A phenylalanine in a loop stands out among the mostly polar residues of this site on the target, a sialate O-acetylesterase domain-containing protein from Gammaproteobacteria. The binder is a 66-residue minibinder. Nothing here is measured: every structure and outcome is a computed prediction.

Target sequence: MKTGYVFAFSVASAFLVSGCDNSASVKTESPLPVYLLLGQSNMVGMRSVAADLPEDLKKPSENAFIFKEGKWVQVSPSSFEVKGFGPEVSFAHEIAKKEKIGIIKVSAGDTKLAKEWNSEPKGFLYQKTLAEISAAEKTRKISIKGVMWMQGESDGGNAEYAEAYKSNLEKFIRNIKKETGNENLKFSVCRVTSPDSMFKYTSVVRNAQENVHADGYKWFDCDGLSKGPDNLHYDTKGIVNLDQLFAKSLN

Starting binder sequence: MLKKLKELTPEERKELFKKFKEVAKERGQEPDVRQTIFDLLVDYFGDLEVEDLTKEEIKEMIKYIL

Co-folded model of the target and the binder:
């Protein structure tokens, strides 16, 4: 046999789209509040392990739904060890206590704001984000309330991308507010914590994230979050603590 | 011949690193971080059985570690 190659990785690229049981449609007259969870490998959740979660977080959320493959399904952790889960799990627990919410998640490792996420010209992941919003709107009325942004590590791998990061993020925020029709959109950023041994211009991206000028924009300090052994990816404990920070900042 | 990525001989690993460097260059990685990222890739996928990874396969593997 030639290779145990991309076949497994192509299937693993479907990490972002796990199979799901029953859709539990929310039937209300008011729009469903929806949060966009956007980013790269830390948004995917490369080092989180469902077995390490507190017991209450292992269960499907009663009130939080994630849009997958054209359907709303209950938020739950991944059952696949190599797949992991991102901030959607404990974020749902923090904010969907009484009222229902929706999550639209778009994430892919080794992607850059200067390229795949760029809003002008439109990159593939920016376009995919808009397509997912449009598809969700066809299923029911929604209101996009905020964005969680866990991205910028890969832009820190290139001087030009890092130098452009502030301007590109300001454009992204402006354009996503326009496309969602919400000028009051909250936009919250976990300031990147990537190591210089892998991404030489992390300090430039961190400085850019600290200095974005946009209404409803916040960044928060992620330097204390627990990581796996690669010193890049947050582990289960880090993801759980990160979600609490995002819940507070998107308030 | 399939073997686990972590079980490659030093010579096989050196040949894989040459191909990795071509991908890293095409993707704009700075030369001095390529060994560190490669070592992470081999560690993360250590149990993956491989024979002859293509540049496209290496590009996909990078997505799981960055």
């Amino acid at each position: 046999m030639k290779t145990g190659y991309v076949f497994a990785f192509s299937v693993a690229s479907a990490f972002l789209v796990s199979g799901c049981d029953n859709s539990a449609s929310v039937k209300t007259e008011s729009p469903l509040p929806v949060y966009l969870l956007l980013g790269q490998s830390n948004m995917v959740g490369m080092r989180s392990v469902a077995a390490d979660l507190p017991e209450d977080l292992k269960k499907p959320s009663e009130n939080a739904f994630i849009f997958k493959e054209g359907k709303w399904v209950q938020v739950s952790p991944s059952s696949f060890e190599v797949k992991g889960f991102g901030p959607e799990v404990s974020f749902a627990h923090e904010i969907a206590k009484k009222e229902k919410i929706g999550i639209i998640k778009v994430s892919a490792g080794d992607t850059k704001l200067a390229k795949e996420w760029n809003s002008e010209p439109k990159g593939f992941l920016y376009q995919k984000t808009l397509a997912e919003i449009s598809a969700a709107e066809k299923t029911r009325k929604i209101s996009i309330k905020g964005v969680m942004w866990m991205q910028g590590e890969s832009d820190g791998g290139n001087a030009e991308y890092a130098e452009a990061y502030k301007s590109n993020l300001e454009k992204f925020i402006r354009n996503i507010k326009k496309e969602t029709g919400n000028e009051n959109l909250k936009f919250s950023v976990c300031r990147v914590t990537s190591p210089d041994s892998m991404f030489k211009y992390t300090s430039v991206v961190r400085n850019a994230q600290e200095n974005v000028h946009a209404d409803g924009y916040k960044w928060f300090d992620c330097d204390g979050l627990s990581k796996g052994p690669d010193n890049l990816h947050y582990d289960t404990k880090g993801i759980v603590n990160l979600d609490q920070l995002f819940a507070k900042s998107l308030n | 011949m399939l073997k686990k990525l972590k079980e490659l001989t030093p010579e096989e690993r050196k040949e894989l690193f040459k191909k990795f460097k071509e991908v890293a260059k095409e993707r704009g990685q700075e030369p001095d971080v390529r060994q560190t990222i490669f070592d992470l890739l081999v560690d993360y996928f250590g149990d993956l059985e491989v024979e002859d990874l293509t540049k496209e396969e290496i590009k996909e593997m990078i997505k799981y570690i960055l």

Each mutant is compared with the parent sequence, meaning the best design so far. All changes are made in the binder.

## Mutant 1: Gln29Tyr

In this binder, Gln29Tyr is predicted to boost binding greatly. The starting design has no reliable placement on the target. The new loop tyrosine hydrogen-bonds to the target's Asp110, Lys112 and Ser154, and lies against these residues, Gly157 and Phe199. A rigid aromatic ring probably suits this space between target segments better than a flexible glutamine. This mutant becomes the parent sequence.

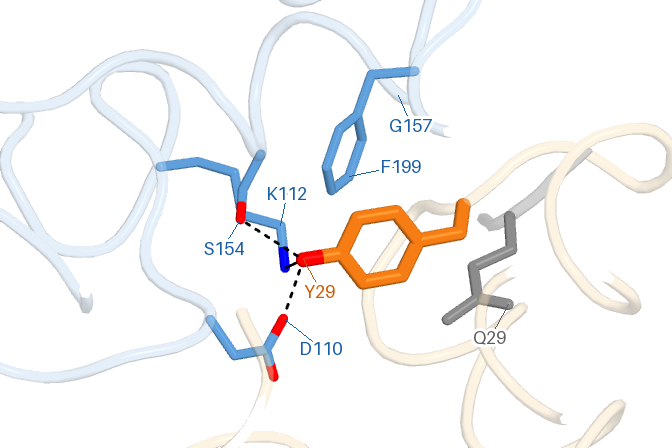
Gln29Tyr, with the old side chain in gray, the new one in orange, and target residues Asp110, Lys112, Ser154, Gly157 and Phe199 in blue. Only one of the repeated predictions is pictured each time, with dashes for its possible hydrogen bonds; the discussion ignores those that don't recur across predictions.

## Mutant 2: Glu30Lys/Leu66Ile

When Glu30Lys/Leu66Ile is introduced into the parent sequence, predicted binding declines sharply, and no dependable pose remains. In the parent, loop residue Glu30 hydrogen-bonds to the target's Tyr201 and Ala159 backbone, while the terminal Leu66 rests on the target's Asp110 and Phe199. A lysine side chain cannot accept hydrogen bonds as glutamate does, a plausible cause, although the two changes are not separated. Neither is kept.

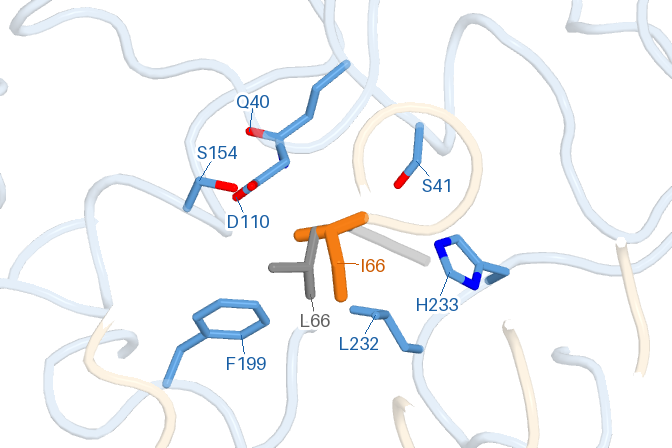
Leu66Ile among target residues including Gln40, Ser41, Asp110 and Phe199.

## Mutant 3: Tyr29Lys/Tyr44Glu

What is modeled here is Tyr29Lys/Tyr44Glu, and it appears to impair binding severely. The binder gives up the Tyr29 ring beside the target's Asp110 and Lys112, and the Tyr44 ring in helix 2 that leans on the target's Arg47. Lys29 may be repelled by the target's Lys112, but either change could explain why the mutant no longer settles on the site. The parent sequence stays.

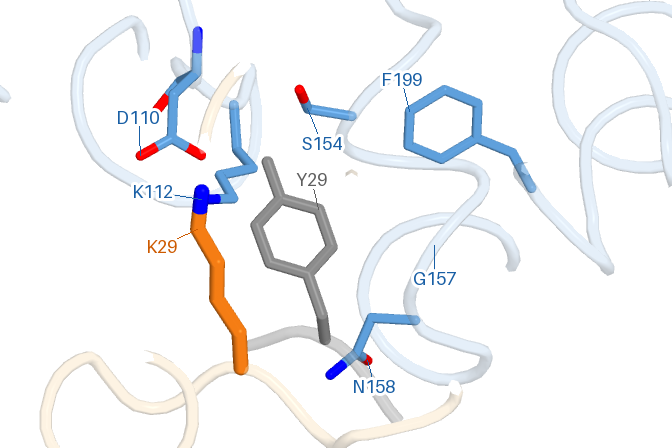
Tyr29Lys laid onto the parent's pose, near target residues Asp110, Lys112 and Ser154.

## Mutant 4: Glu30Thr/Ile62Arg

The sequence containing Glu30Thr/Ile62Arg is predicted to bind far more loosely, and it is dropped. No convincing complex forms. Threonine is probably too short to reproduce the hydrogen bond from Glu30 to the target's Tyr201. In helix 3, a long, charged arginine replaces the compact Ile62 that sits against the target's Asp110. Either change, or both, could be responsible.

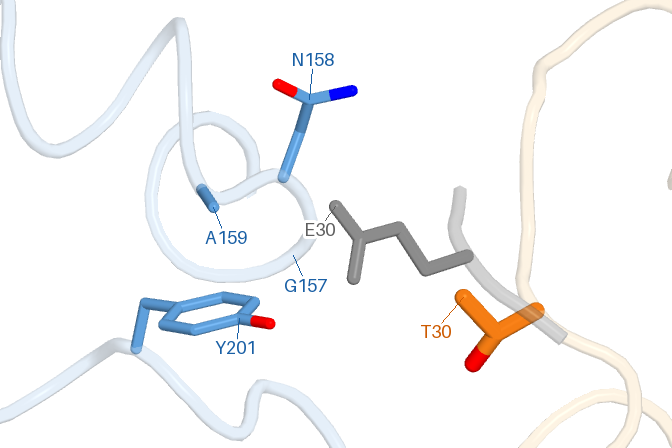
Glu30Thr beside target residues Gly157, Asn158, Ala159 and Tyr201.

## Mutant 5: Glu30Val/Leu66Phe

If Glu30Val/Leu66Phe is tested, it should come out far behind the parent sequence. Its placement is uncertain, and it is set aside. Valine has no polar group to take over the side-chain hydrogen bonds of Glu30. Phenylalanine may also crowd the binder's C-terminus, whose backbone hydrogen-bonds to the target's Gln40 and Ser41 in the parent.

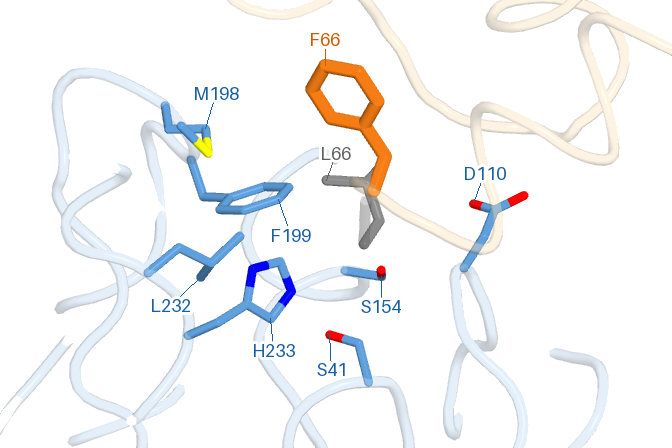
Leu66Phe laid onto the parent's pose, near target residues Ser41, Asp110, Phe199 and His233.

## Mutant 6: Arg27Tyr

Following Arg27Tyr, the modeled complex shows greatly impaired binding. Arg27, in helix 1, forms salt bridges with the target's Asp110 and Glu116 and hydrogen-bonds to the Asp110 backbone. With neutral tyrosine there, the binder loses its defined pose. Pairing with these acids seems to outweigh any repulsion between the arginine and the target's nearby Lys112. Arg27 stays.

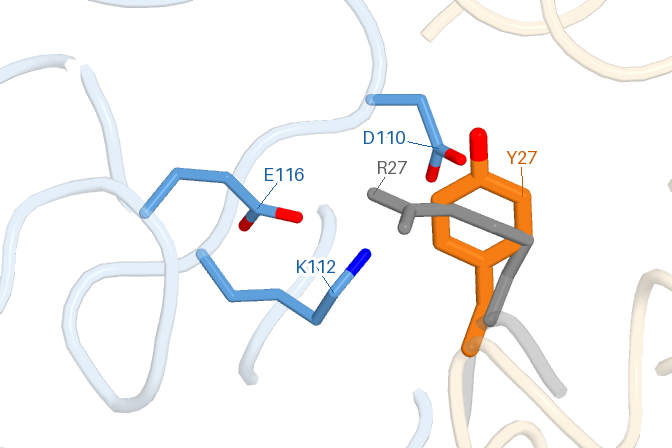
Arg27Tyr with target residues Asp110, Lys112 and Glu116.

## Mutant 7: Asp32Ser

In this binder, Asp32Ser does not appreciably alter predicted binding. Asp32, in helix 2, makes a salt bridge with the target's Lys200, which serine only grazes. Elsewhere, binder Val33 gains contact with target Phe199, and binder Lys63 leaves target Gly109. The salt bridge appears dispensable, perhaps because water competes for both charges. The change is not carried forward.

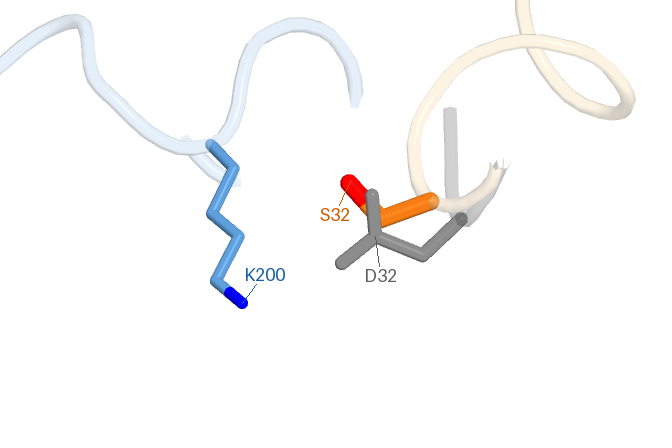
Asp32Ser next to the target's Lys200.

## Mutant 8: Glu30Asn/Tyr44Met

When Glu30Asn/Tyr44Met enters the parent sequence, computed binding declines steeply. The mutant finds no trustworthy position and is discarded. Asparagine is polar, but shorter than Glu30 and uncharged, so it may miss the target's Ala159 and Tyr201. Methionine lacks the flat face that Tyr44 can offer the target's Arg47. The share of each change is unknown.

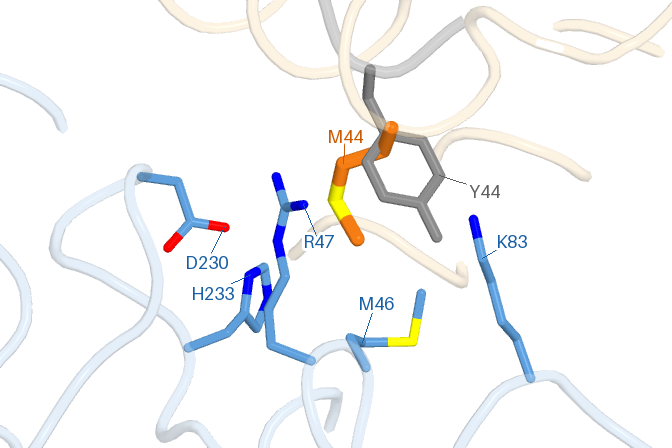
Tyr44Met among target residues including Met46, Arg47 and Lys83.

## Mutant 9: Tyr29Phe/Val33Trp

The pair modeled in this case is Tyr29Phe/Val33Trp, and it appears to weaken binding greatly. Phenylalanine removes the hydroxyl of Tyr29. Tryptophan greatly enlarges Val33, a helix 2 residue that only brushes the target's Gly157, Met198, Phe199 and Lys200. With no credible pose to inspect, lost hydrogen bonds cannot be told apart from crowding. The parent sequence stands.

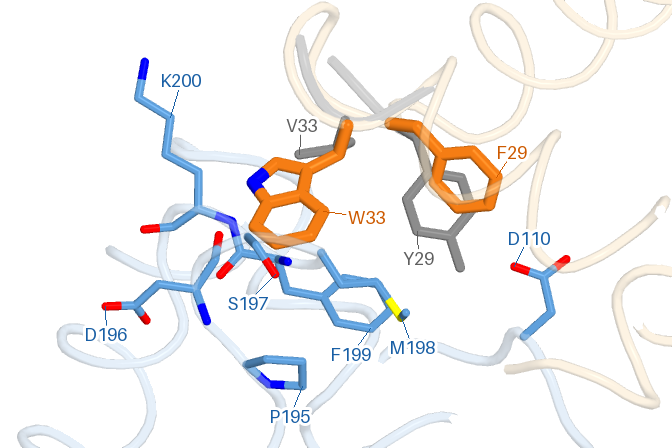
Tyr29Phe/Val33Trp laid onto the parent's pose, with target Asp110 and the stretch from Pro195 to Lys200.

## Mutant 10: Tyr29Phe

The sequence containing Tyr29Phe alone is predicted to bind about as tightly as the parent. The pose shifts, and Phe29 loses the tyrosine's hydrogen bonds, keeping only a light touch on the target's Asp110. Binder Arg27 loses bonds too, including its salt bridge to target Glu116. In possible compensation, binder Glu30 and Val33 settle against target Lys200, and Val33 also meets target Ser197.

The hydroxyl thus seems optional, which points to Val33Trp as the likelier problem in mutant 9. Tyr29 is retained.

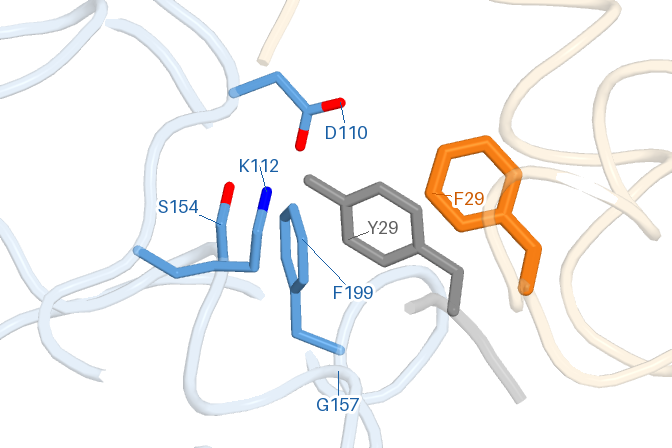
Tyr29Phe with target residues Asp110, Lys112, Ser154, Gly157 and Phe199.

## Mutant 11: Gly28Thr/Tyr64Leu

If tested, Gly28Thr/Tyr64Leu is expected to fall far behind the parent sequence. The backbone of loop residue Gly28 hydrogen-bonds to the target's Asn158, and Tyr64 in helix 3 lies on the target's Met46 and Val82. The mutant has no well-defined placement. Glycine allows backbone angles that threonine resists, so the loop may be distorted, though leucine could also contribute. Both changes are dropped.

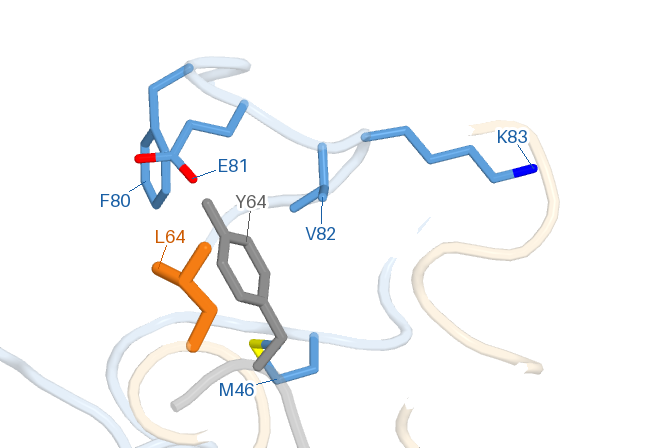
Tyr64Leu near target residues including Met46, Val82 and Lys83.

## Mutant 12: Val33Tyr

Following Val33Tyr, the complex shows much poorer predicted binding and no reliable geometry. The light contacts of Val33 with the target's Gly157 and its loop around Phe199 might suggest spare room. Taken with the tryptophan mutant, however, this result implies a gap too narrow for a large ring. Valine stays.

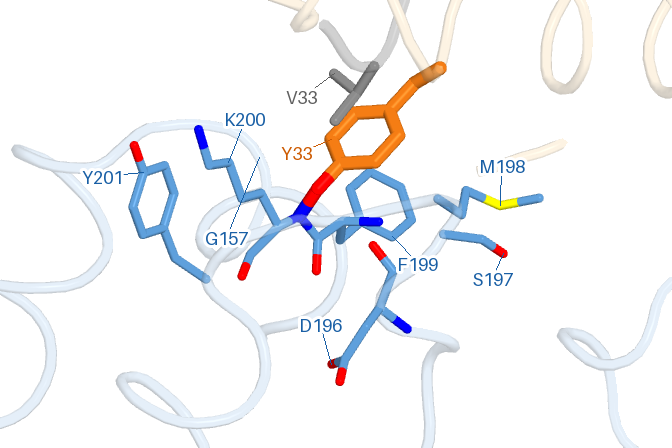
Val33Tyr facing target Gly157 and the stretch from Asp196 to Tyr201.

## Mutant 13: Lys63Asn

In this binder, Lys63Asn reduces predicted binding. Lys63, in helix 3, rests on the target's Gly109, whereas asparagine scarcely reaches Gly109 or Asp110. Binder Arg27 loses its salt bridge to target Glu116 and its hydrogen bond to the Asp110 backbone. New contacts, including one from the binder's Ile65 backbone to target His233, do not make up the difference. Similar losses are tolerated in mutants 7 and 10, so the contacts do not fully explain this result. Lys63 is kept.

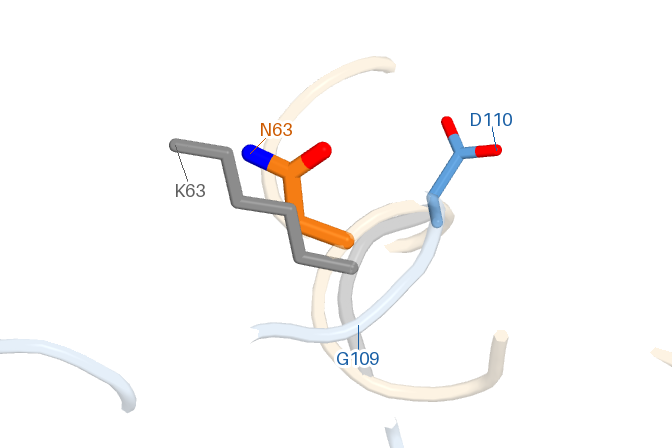
Lys63Asn beside target residues Gly109 and Asp110.

## Mutant 14: Ile62Arg

When Ile62Arg is introduced on its own, modeled binding declines drastically, and the binder no longer docks convincingly. Arginine might look like a natural partner for the target's Asp110, but the compact packing of isoleucine there seems to matter more, and binder Arg27 already pairs with that acid. This change could account for mutant 4 by itself, leaving the effect of Glu30Thr unknown. Ile62 stays.

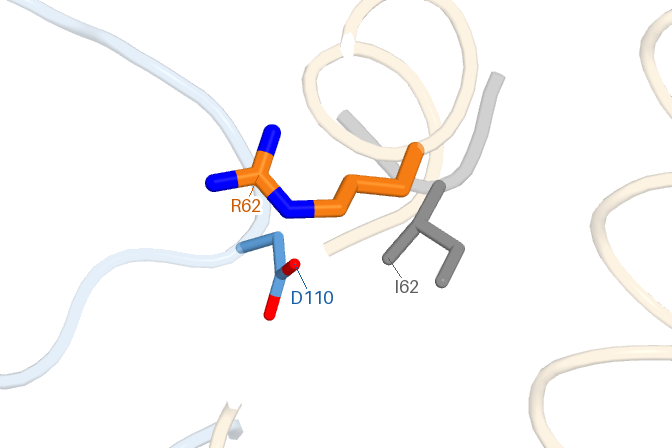
Ile62Arg next to the target's Asp110.

## Mutant 15: Tyr64Val

What is modeled here is Tyr64Val, and it appears to enhance binding. Valine gives up the ring's packing on the target's Met46 and Val82 and merely skims Met46. Meanwhile, binder Val33 meets target Phe199, the binder's Ile65 backbone hydrogen-bonds to target His233, and binder Lys63 leaves target Gly109. A smaller side chain may let helix 3 seat more favorably. That casts further suspicion on Gly28Thr in mutant 11, although leucine need not behave like valine. Tyr64Val joins the parent sequence.

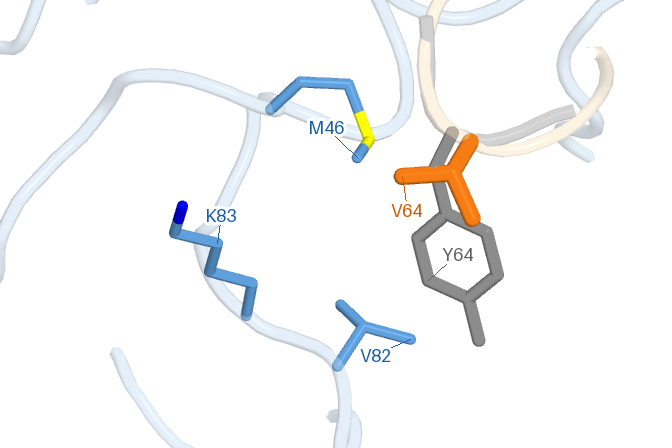
Tyr64Val with target residues Met46, Val82 and Lys83.

## Mutant 16: Ile37Thr

The sequence containing Ile37Thr is computed to bind much more loosely. Ile37, in helix 2, presses against the target's Phe199. Threonine is similarly branched but smaller and polar, and with it no clear pose emerges. The target's ring probably needs a fully hydrophobic partner here, and Ile37 remains.

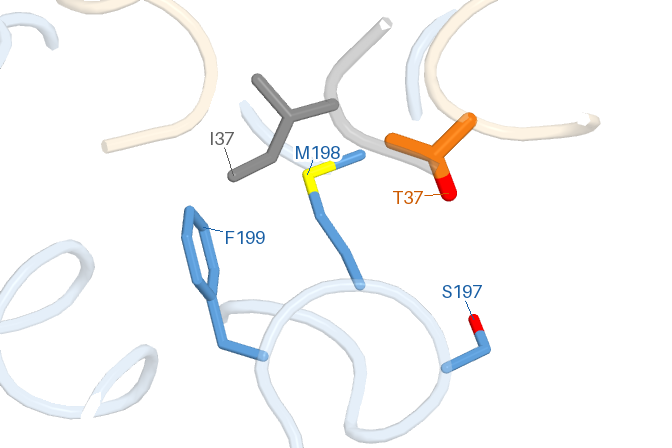
Ile37Thr laid onto the parent's pose, beside target residues Ser197, Met198 and Phe199.

## Mutant 17: Pro10Lys/Leu66Val

If Pro10Lys/Leu66Val is tested, it should come out ahead of the parent sequence. Val66 keeps the backbone hydrogen bonds to the target's Gln40 and Ser41 and the packing on Asp110 and Phe199, and adds contact with target Ser154. Binder Tyr29 loses touch with target Phe199, and binder Asp32 gives up its salt bridge to target Lys200.

Position 10, in helix 1, has no lasting target contact before or after. A closer fit of valine is a plausible explanation, but replacing proline could also steady the helix, so neither change takes sole credit. Both are carried forward.

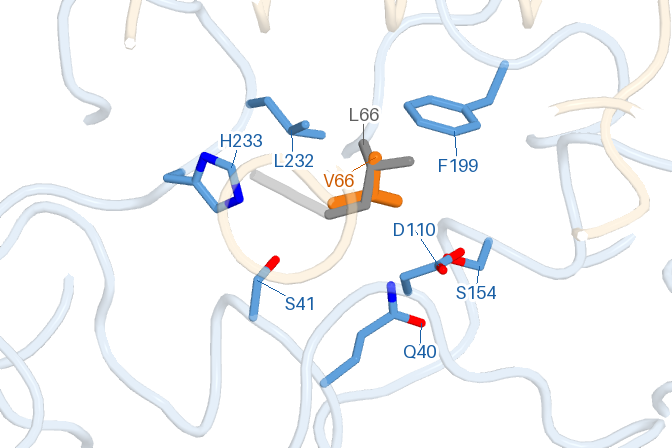
Leu66Val among target residues including Gln40, Ser41, Asp110, Ser154 and Phe199.

## The best design and what the target favors

The best design carries Pro10Lys/Gln29Tyr/Tyr64Val/Leu66Val. It is predicted to bind far better than the start, with a confidently modeled interface.

Final binder sequence: MLKKLKELTKEERKELFKKFKEVAKERGYEPDVRQTIFDLLVDYFGDLEVEDLTKEEIKEMIKVIV

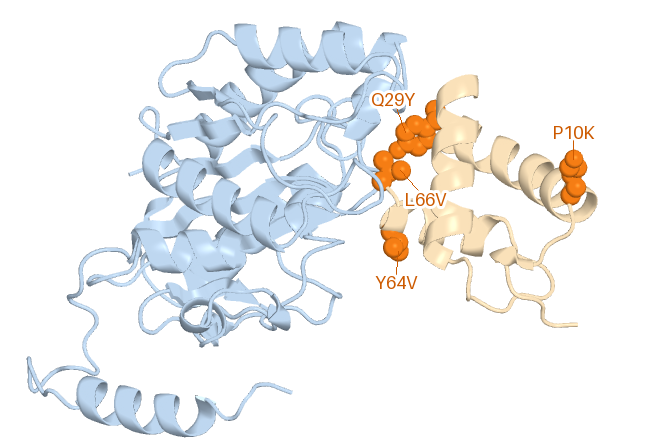
The final complex, with the target in pale blue, the binder in pale orange and the side chains that differ from the start as orange spheres.

The predictions favor an interface centered on binder positions 27 to 30. Position 27 calls for arginine facing the target's Asp110 and Glu116, and position 29 for an aromatic ring, with tyrosine and phenylalanine about equal. Gly28 and Glu30 hydrogen-bond along the target's Gly157 to Ala159 and look worth keeping, though they are only ever changed alongside other residues.

Around this segment, the models prefer compact hydrophobic side chains: Val33 and Ile37 on the target's Phe199, Ile62 on its Asp110, and valine or leucine at 66 touching both. Valine is favored over tyrosine at 64 and lysine over asparagine at 63, while the Asp32 salt bridge appears optional. The predictions argue against large rings at 33, a small polar residue at 37, trading Arg27 for a neutral ring, and placing arginine at 62 merely because an acid lies nearby.